# Editing a nanobody against a bAvd-like protein

The target was a bAvd-like domain-containing protein from Bacillota, possibly a single domain of it. Its site was a helical surface mixing hydrophobic, polar and acidic side chains.

Target sequence: MRTEKFKVIEFIRQLIIAVDKELINFPKKENELKNRIRSNSYDILELIYEANSTENIDKKVDLLQKILAKVKVIDFLLNLSFDREIITSKKYLKLANRIDDITKFTTGWLNTIVKNKT

Starting nanobody: QVQLVESGGGLVQAGGSLKVSCAASGRTFSRLEVAWFRQAPGKEREFVSGIRIYGSTNYADSVKGRFTISRDNTKNTVSLQMDSLKPEDTAVYYCAATVGGFRVLTSESDYTYWGQGTQVTVSS

Folding the sequences together gives this model.
Amino acid sequence: MRTEKFKVIEFIRQLIIAVDKELINFPKKENELKNRIRSNSYDILELIYEANSTENIDKKVDLLQKILAKVKVIDFLLNLSFDREIITSKKYLKLANRIDDITKFTTGWLNTIVKNKT
Amino acid sequence: QVQLVESGGGLVQAGGSLKVSCAASGRTFSRLEVAWFRQAPGKEREFVSGIRIYGSTNYADSVKGRFTISRDNTKNTVSLQMDSLKPEDTAVYYCAATVGGFRVLTSESDYTYWGQGTQVTVSS
């Protein structure tokens, strides 16, 4: 579906840009956390593009479920960054809004694919 | 940006009940821990009760068993049901919120967002 997958692509690209701005300020001792956040955000984009170019329905469902799992991981890592006082509550909540949008539209995309299976 | 507005305060006789409510603005309410604090005249603001993202609750010893905190994420509200009220419960009651984390938060410095308060007066 163009509306759902277009929105997901738009939102993950915006999340990557917003996250990169915050990662600049990460202290050196948090380099592993920083790298895991960045790599997770790139992995989500890669999985979205793979899901979009895959015609096999079962594989597409698998990829969409992996995206949702990775979104939960990056959400946790960003919350941990707030808890460690690396990012402010205001900045975390803005990123959380973007994560919620990605989750909403990825779930919508997945539901459309599952509905059409039968 | 989170904004908090308390309501439901008033005057009640000792032994009575009152419910105060906190309405939150914004779409991130489900990611917030919320607490009630209170400040009596001439005293420091003190923790009353808190509710975490997943619904677990904690209470100050002075209100345990008498007060019940609850949340409704669909209405963006937190409520404090206050039963068996005593004159010493008289205070301005404040709603406070912060992003949920991994620590139990009972200090006012732990909370980022604050309401303006609602007066609860318990007559003897």
């Amino acid at each position: 579906m163009r509306t759902e997958k277009f929105k997901v692509i738009e939102f993950i690209r915006q999340l990557i840009i917003a996250v990169d701005k915050e990662l600049i300020n990460f202290p050196k001792k948090e380099n592993e956390l920083k790298n895991r956040i960045r790599s997770n955000s790139y992995d989500i984009l890669e999985l979205i593009y793979e899901a979009n170019s895959t015609e096999n329905i079962d594989k597409k469902v698998d990829l969409l479920q992996k995206i949702l799992a990775k979104v939960k991981v990056i959400d946790f890592l960003l919350n941990l960054s707030f808890d460690r006082e690396i990012i402010t509550s205001k900045k975390y909540l803005k990123l959380a809004n973007r994560i919620d949008d990605i989750t909403k539209f990825t779930t919508g995309w997945l539901n459309t694919i599952v509905k059409n299976k039968t | 940006q989170v904004q908090l507005v308390e309501s439901g305060g008033g005057l009640v006789q000792a032994g009575g009940s009152l419910k105060v409510s906190c309405a939150a603005s914004g779409r991130t309410f489900s990611r917030l821990e919320v607490a009630w604090f209170r400040q009596a005249p001439g005293k420091e603001r003190e923790f009353v009760s808190g509710i975490r993202i997943y619904g677990s609750t904690n209470y100050a010893d002075s209100v345990k068993g008498r007060f019940t905190i609850s949340r409704d994420n669909t209405k963006n509200t937190v409520s404090l049901q206050m039963d068996s009220l005593k004159p010493e419960d008289t205070a301005v009651y404040y709603c406070a919120a912060t992003v949920g984390g991994f620590r139990v938060l009972t200090s006012e410095s732990d909370y980022t967002y604050w309401g303006q308060g609602t007066q609860v007066t318990v007559s003897s």

Numbering is sequential along each chain, not by antibody convention. Initially, the binder's CDR1 loop reached target aspartates D75, D100 and D101, while CDR3 lay against target residues including F76, N79, F82, Y92 and L93. All structures and binding outcomes here were predicted, not measured.

## 1. V34F and Y54F

The predicted effect of V34F and Y54F on binding was about neutral. Neither binder position, in CDR1 and CDR2 respectively, held a lasting contact with the target before or after. The starting nanobody remained the working design.

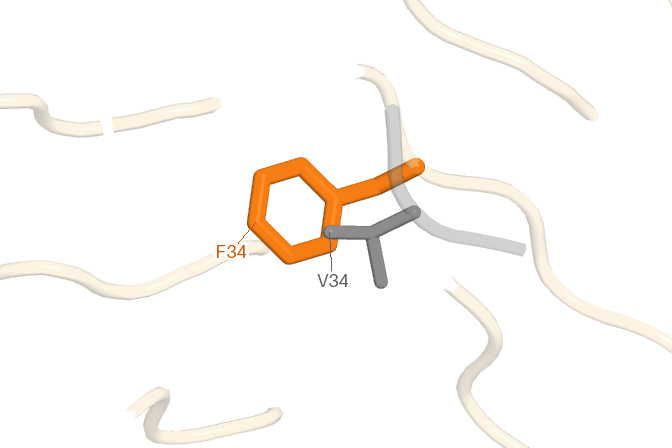
V34F, with no target residue near enough to draw; close-ups show old side chains gray, new ones orange and target residues blue. The close-ups each come from a single predicted structure, whose polar contacts are dashed; the text follows the consensus of the predictions, so the two can differ.

## 2. F102L

With F102L, the binder was predicted to bind more tightly. In CDR3, phenylalanine had rested against target F76, L80 and D83. Leucine gave up L80, kept the others and gained a backbone hydrogen bond to D83, while binder R31 picked up target L93. The smaller hydrophobic side chain may have let the loop settle better. This became the working design.

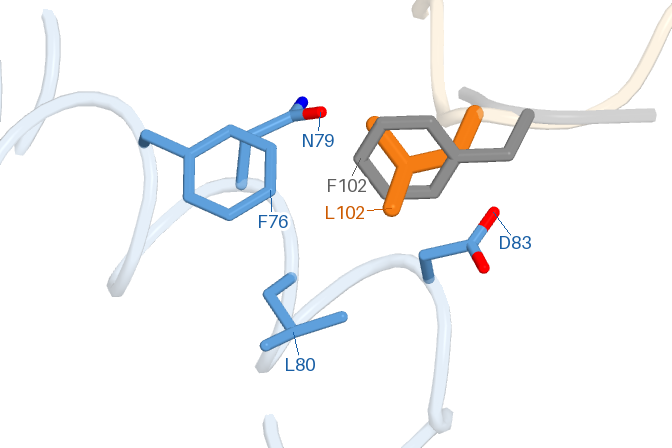
F102L beside target F76, N79, L80 and D83.

## 3. Y54A and G100Y

With Y54A and G100Y introduced, predicted affinity fell sharply. Binder Y54 had grazed target D75, F76 and N79, and binder G100 had made a backbone hydrogen bond to N79. The variant could not be placed reliably and was dropped. A ring replacing glycine may have crowded the interface, though either edit could have contributed.

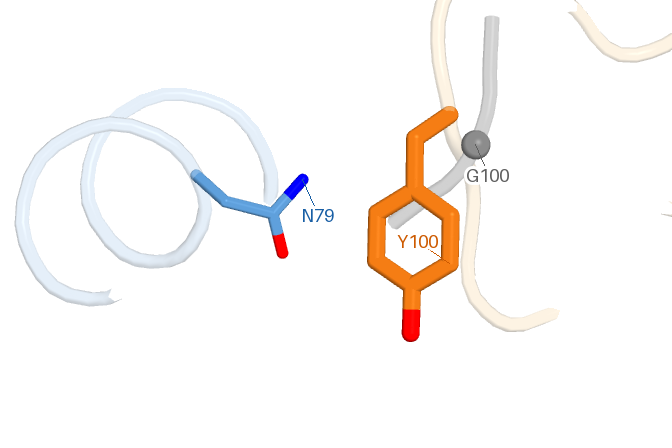
G100Y beside target N79.

## 4. V99Y and G100M

The computed effect of V99Y and G100M was strongly detrimental. Binder V99 had nestled among target F82, S89, Y92 and L93, with the neighboring glycine bonded to target N79. No dependable binding arrangement emerged, perhaps because this stretch of CDR3 lacked room for larger side chains. Neither edit was kept.

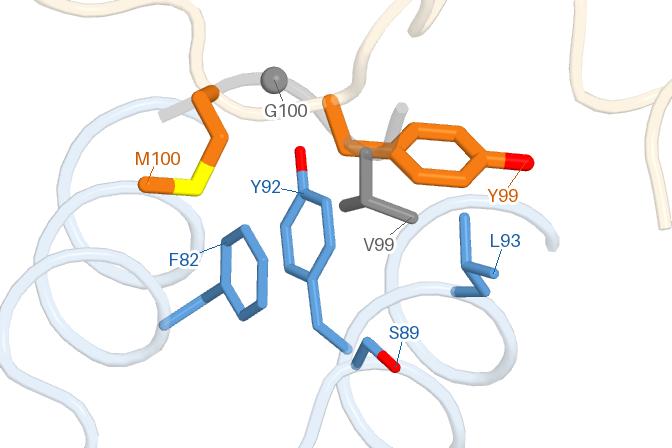
V99Y and G100M with target F82, S89, Y92 and L93.

## 5. R31Y

Once it carried R31Y, the binder was predicted to bind far more loosely. The arginine had formed salt bridges with target D75 and D100, hydrogen-bonded to Y92 and lain against L93 and A96. Tyrosine cannot supply those salt bridges, which may explain why no convincing complex formed. The edit was discarded.

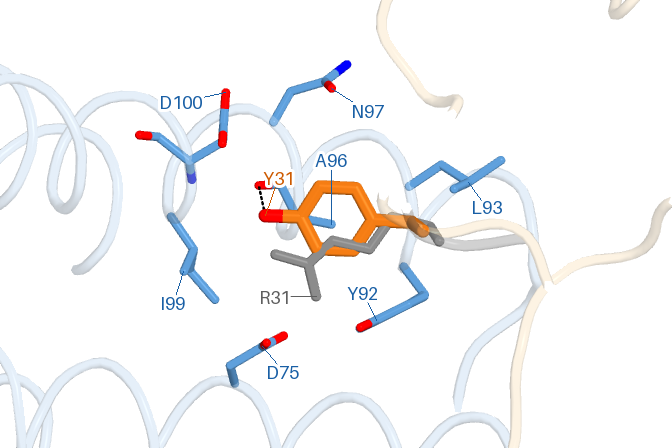
R31Y among target residues including D75, Y92, A96 and D100.

## 6. I53L

With I53L introduced, modelled affinity fell. This CDR2 isoleucine had only brushed target N79, and leucine made no persistent contact. So small a difference did not readily explain the loss. The working design kept I53.

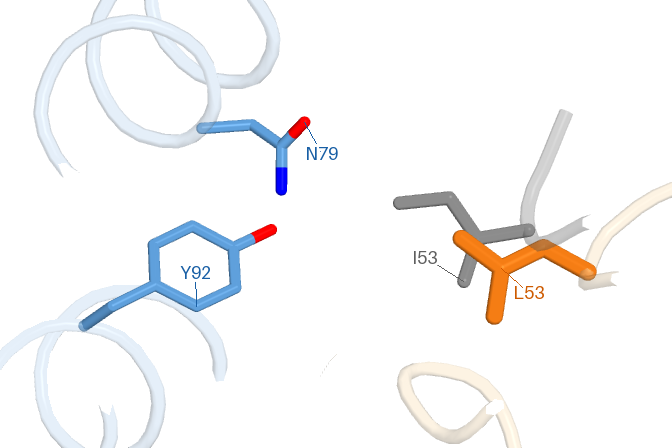
I53L near target N79 and Y92.

## 7. V99K and G100P

The predicted effect of V99K and G100P was severely detrimental. Valine's packing around target Y92 and glycine's bond to target N79 gave way to an uncertain placement. Lysine brought charge to a largely hydrophobic patch and proline restricted the backbone, so either could have been responsible. Both were dropped.

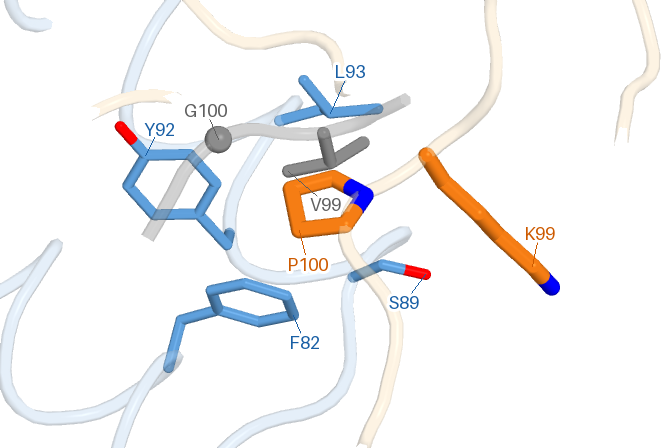
V99K and G100P with target F82, S89, Y92 and L93.

## 8. V99R and L102S

With V99R and L102S, the binder was expected to hold the target much more loosely. Valine had met target F82, Y92 and L93, and leucine target F76 and D83, but the variant's contacts could not be established. Making both residues polar plausibly undermined CDR3's hydrophobic packing. The working design was unchanged.

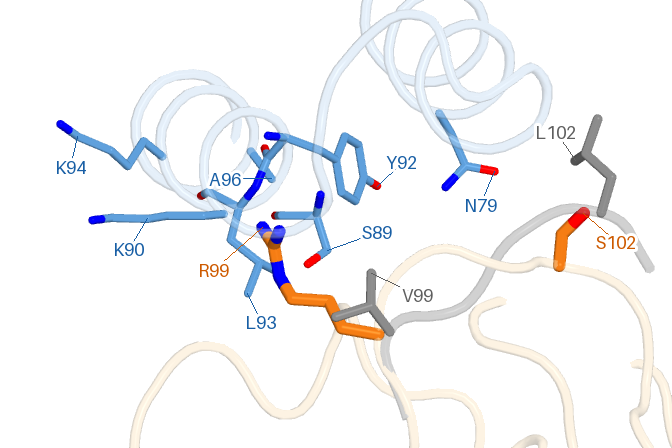
V99R and L102S overlaid on the earlier pose, near target residues including N79, S89, Y92 and L93.

## 9. R31K

With R31K introduced, computed affinity fell steeply, and no trustworthy complex was found. Positive charge alone was apparently insufficient. Arginine's broad guanidinium group probably linked target D75, D100 and Y92 in a way that lysine's amine could not. The binder kept R31.

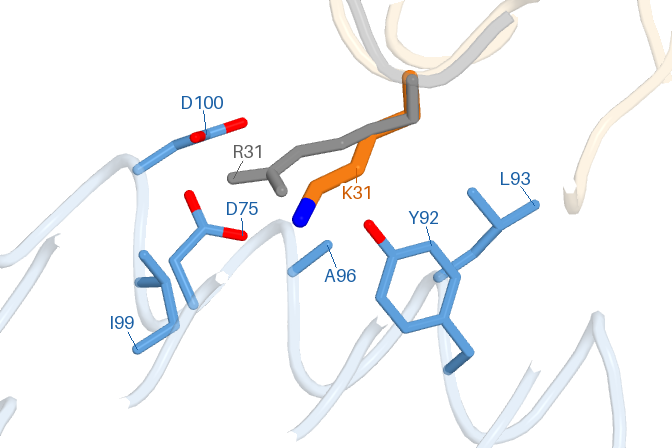
R31K overlaid on the earlier pose, near target residues including D75, Y92 and D100.

## 10. S30R and R52N

The predicted effect of S30R and R52N was favorable. Serine had scarcely reached target D100, whereas arginine formed a salt bridge with it. Binder position 52 had no stable contact in either form. Elsewhere, binder R31 gained a hydrogen bond to the backbone of target A96, and binder Y54 gained packing and a hydrogen bond with target N79. These additions may explain the improvement, but neither edit was tested alone. Both entered the working design.

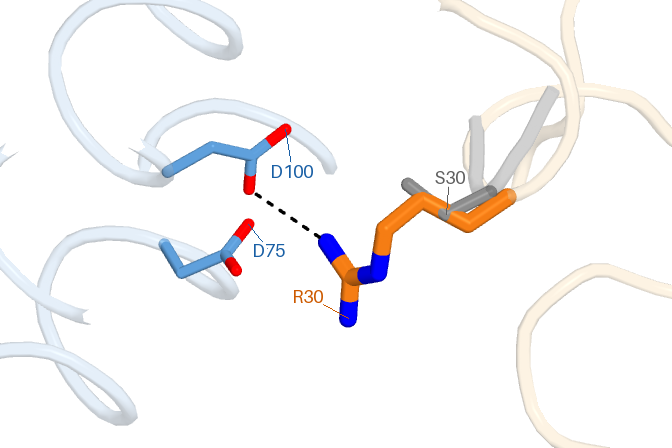
S30R with target D75 and D100.

## 11. G100A

Given G100A, the binder was predicted to bind far more loosely. The backbone hydrogen bond to target N79 survived, and binder R27 even gained one to the backbone of target N97, so the contacts did not explain the result. The loop may need a backbone shape that glycine adopts most easily. G100 stayed in the binder.

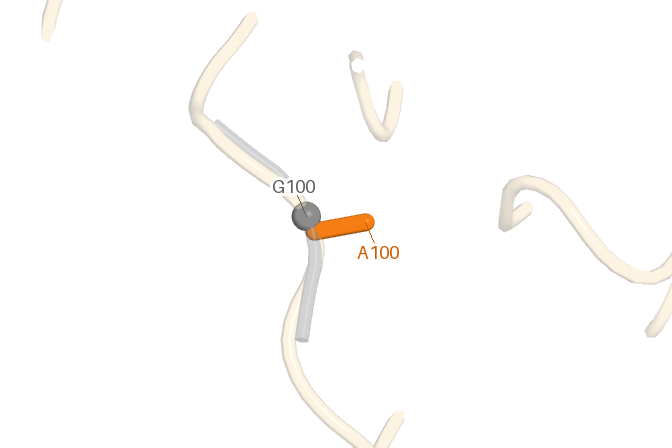
G100A, with no target residue close enough to show.

## 12. R30N

With R30N introduced, predicted affinity held roughly steady. A hydrogen bond replaced the salt bridge to target D100, and binder R31 lost its bond to the backbone of target A96. A neutral polar partner for this aspartate therefore seemed adequate. The working design retained R30.

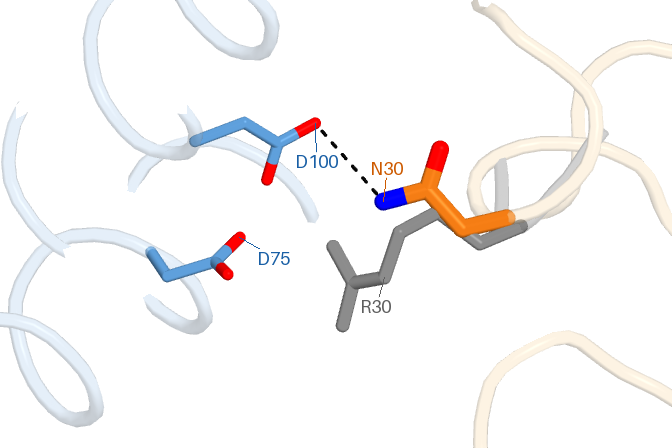
R30N with target D75 and D100.

## 13. Y54T and L102G

The modelled effect of Y54T and L102G was detrimental. Threonine lost tyrosine's hold on target F76 and N79. Glycine kept the backbone hydrogen bond to target D83 but lost leucine's packing against F76 and D83. New salt bridges from binder R103 to target D83 and E85 apparently did not compensate, and both edits were set aside.

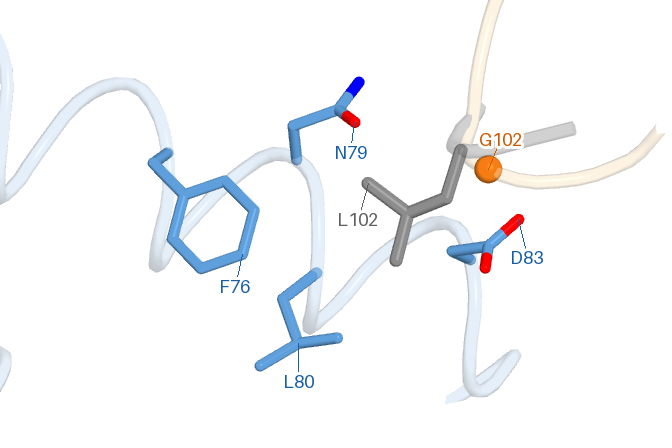
L102G beside target F76, N79, L80 and D83.

## 14. I53L and Y54A

Carrying I53L and Y54A, the binder was expected to bind much more weakly. Binder position 53 still skimmed target N79, but no longer Y92. Alanine lost tyrosine's contacts with target F76 and N79, and binder L102 also came off F76. Removing the ring probably added to the cost seen earlier for I53L alone. Neither was adopted.

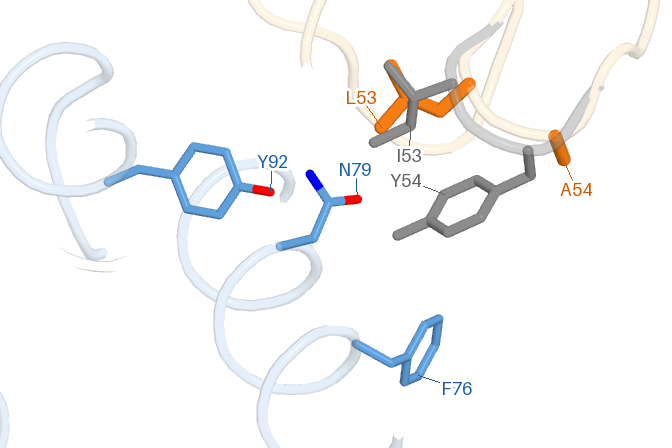
I53L and Y54A near target F76, N79 and Y92.

## 15. T28Q

With T28Q introduced, computed affinity fell. Glutamine lay against target L93 as threonine had, and binder R31 gained packing with target Y92, leaving the decline unexplained by contacts. The working design kept T28.

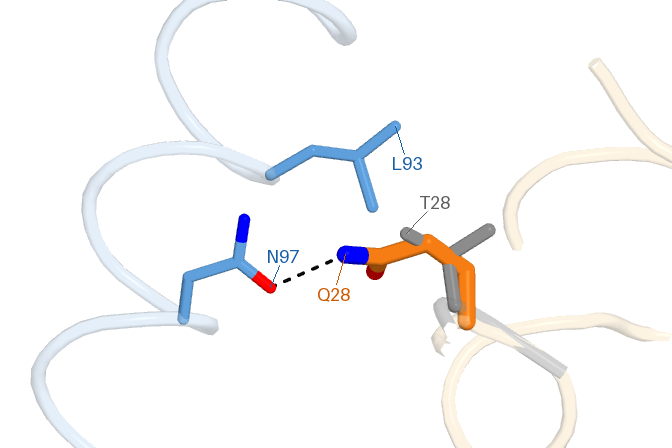
T28Q beside target L93 and N97.

## 16. R30S and V99Y

The predicted effect of R30S and V99Y was strongly detrimental. The edits removed the arginine paired with target D100 and put a bulky ring where valine had fitted against target F82, Y92 and L93. The variant had no reliable placement and was dropped. Crowding was a plausible cause, although the edits' effects could not be separated.

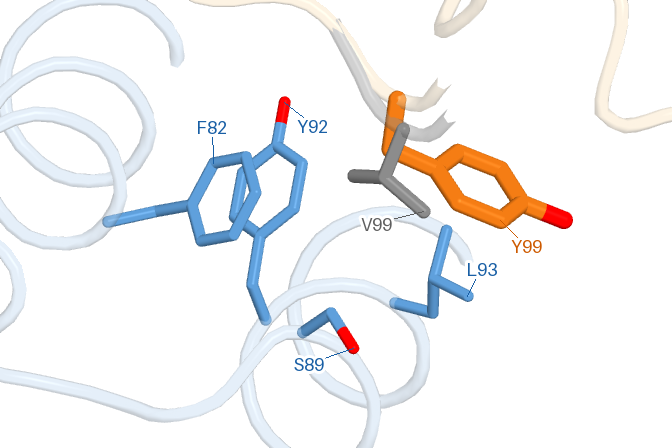
V99Y with target F82, S89, Y92 and L93.

## 17. G100P

With G100P alone, the binder was predicted to bind far more loosely. The backbone bond to target N79 persisted, but neighboring contacts shifted. Binder L32 and Y113 gained packing with target L93, and Y113 a hydrogen bond to target S89. Binder R31 lost target L93 and its bond to A96, while binder Y54 lost target F76. Proline may have distorted the loop, and it was not kept.

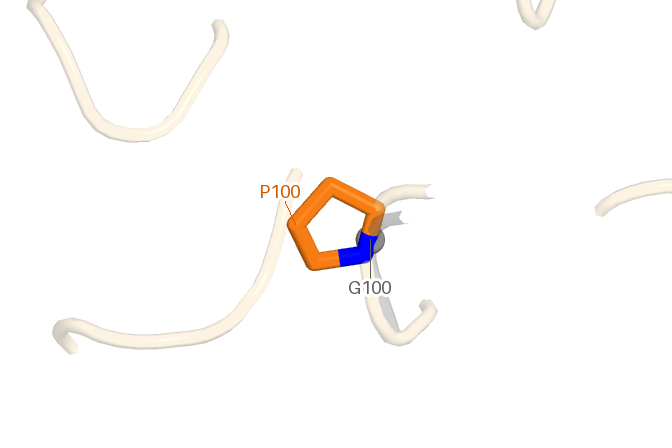
G100P, with no target residue within drawing range.

## 18. R27E and R30Y

With R27E and R30Y introduced, modelled affinity fell. Binder R27 had lain against target N97 and paired with D101, whereas glutamate held neither, possibly through charge repulsion. Tyrosine replaced the salt bridge to target D100 with packing and a hydrogen bond. Binder T28 also lost target L93, and binder R31 its bond to target A96. Either edit may have contributed, and neither was retained.

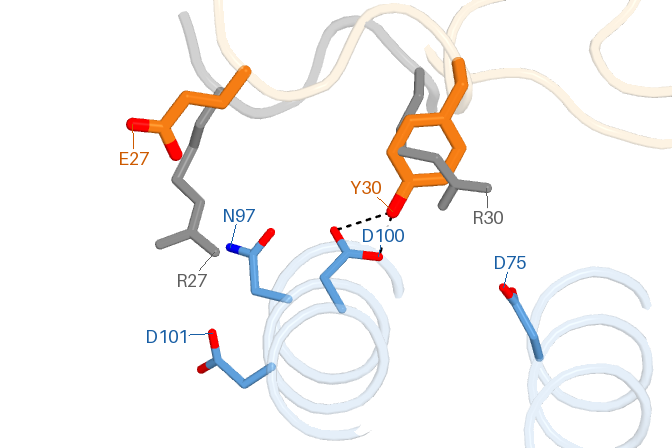
R27E and R30Y with target D75, N97, D100 and D101.

## The resulting design

The best design came from trial 10 and carried S30R, R52N and F102L. It was predicted to bind far better than the starting nanobody, with moderate confidence in the modelled interface.

Final sequence: QVQLVESGGGLVQAGGSLKVSCAASGRTFRRLEVAWFRQAPGKEREFVSGINIYGSTNYADSVKGRFTISRDNTKNTVSLQMDSLKPEDTAVYYCAATVGGLRVLTSESDYTYWGQGTQVTVSS

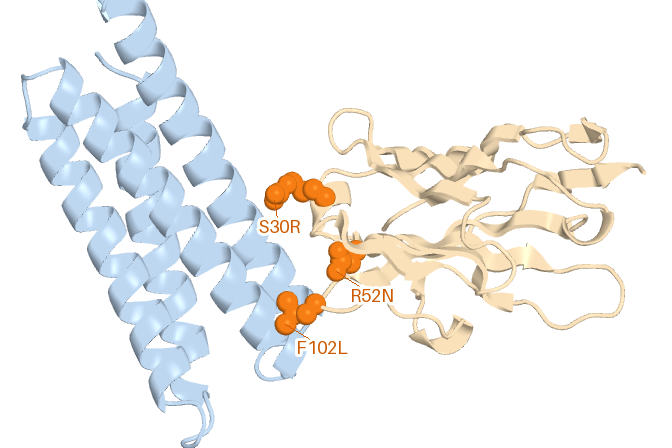
The whole final complex, with the target pale blue, the binder pale orange and the changed side chains as orange spheres.

## What this target wants from a binder

At the acidic part of the site, the predictions favored arginine at binder position 31, spanning target D75 and D100. Neither lysine nor tyrosine could replace it. Binder position 30 accepted arginine or asparagine opposite target D100. Arginine at binder position 27 appeared to suit target D101, though it was changed only in a paired edit.

In CDR3, they favored compact valine at 99 against target F82, Y92 and L93, glycine at 100 beside target N79, and leucine over phenylalanine at 102 against target F76. In CDR2, they favored tyrosine at 54 against target F76 and N79. The evidence for binder V99 and Y54 also came only from paired edits.

The predictions argued against replacing binder G100, even with alanine, and against I53L and T28Q. Less directly, they discouraged bulk or charge at binder position 99, small side chains at 54 and 102, and negative charge at 27.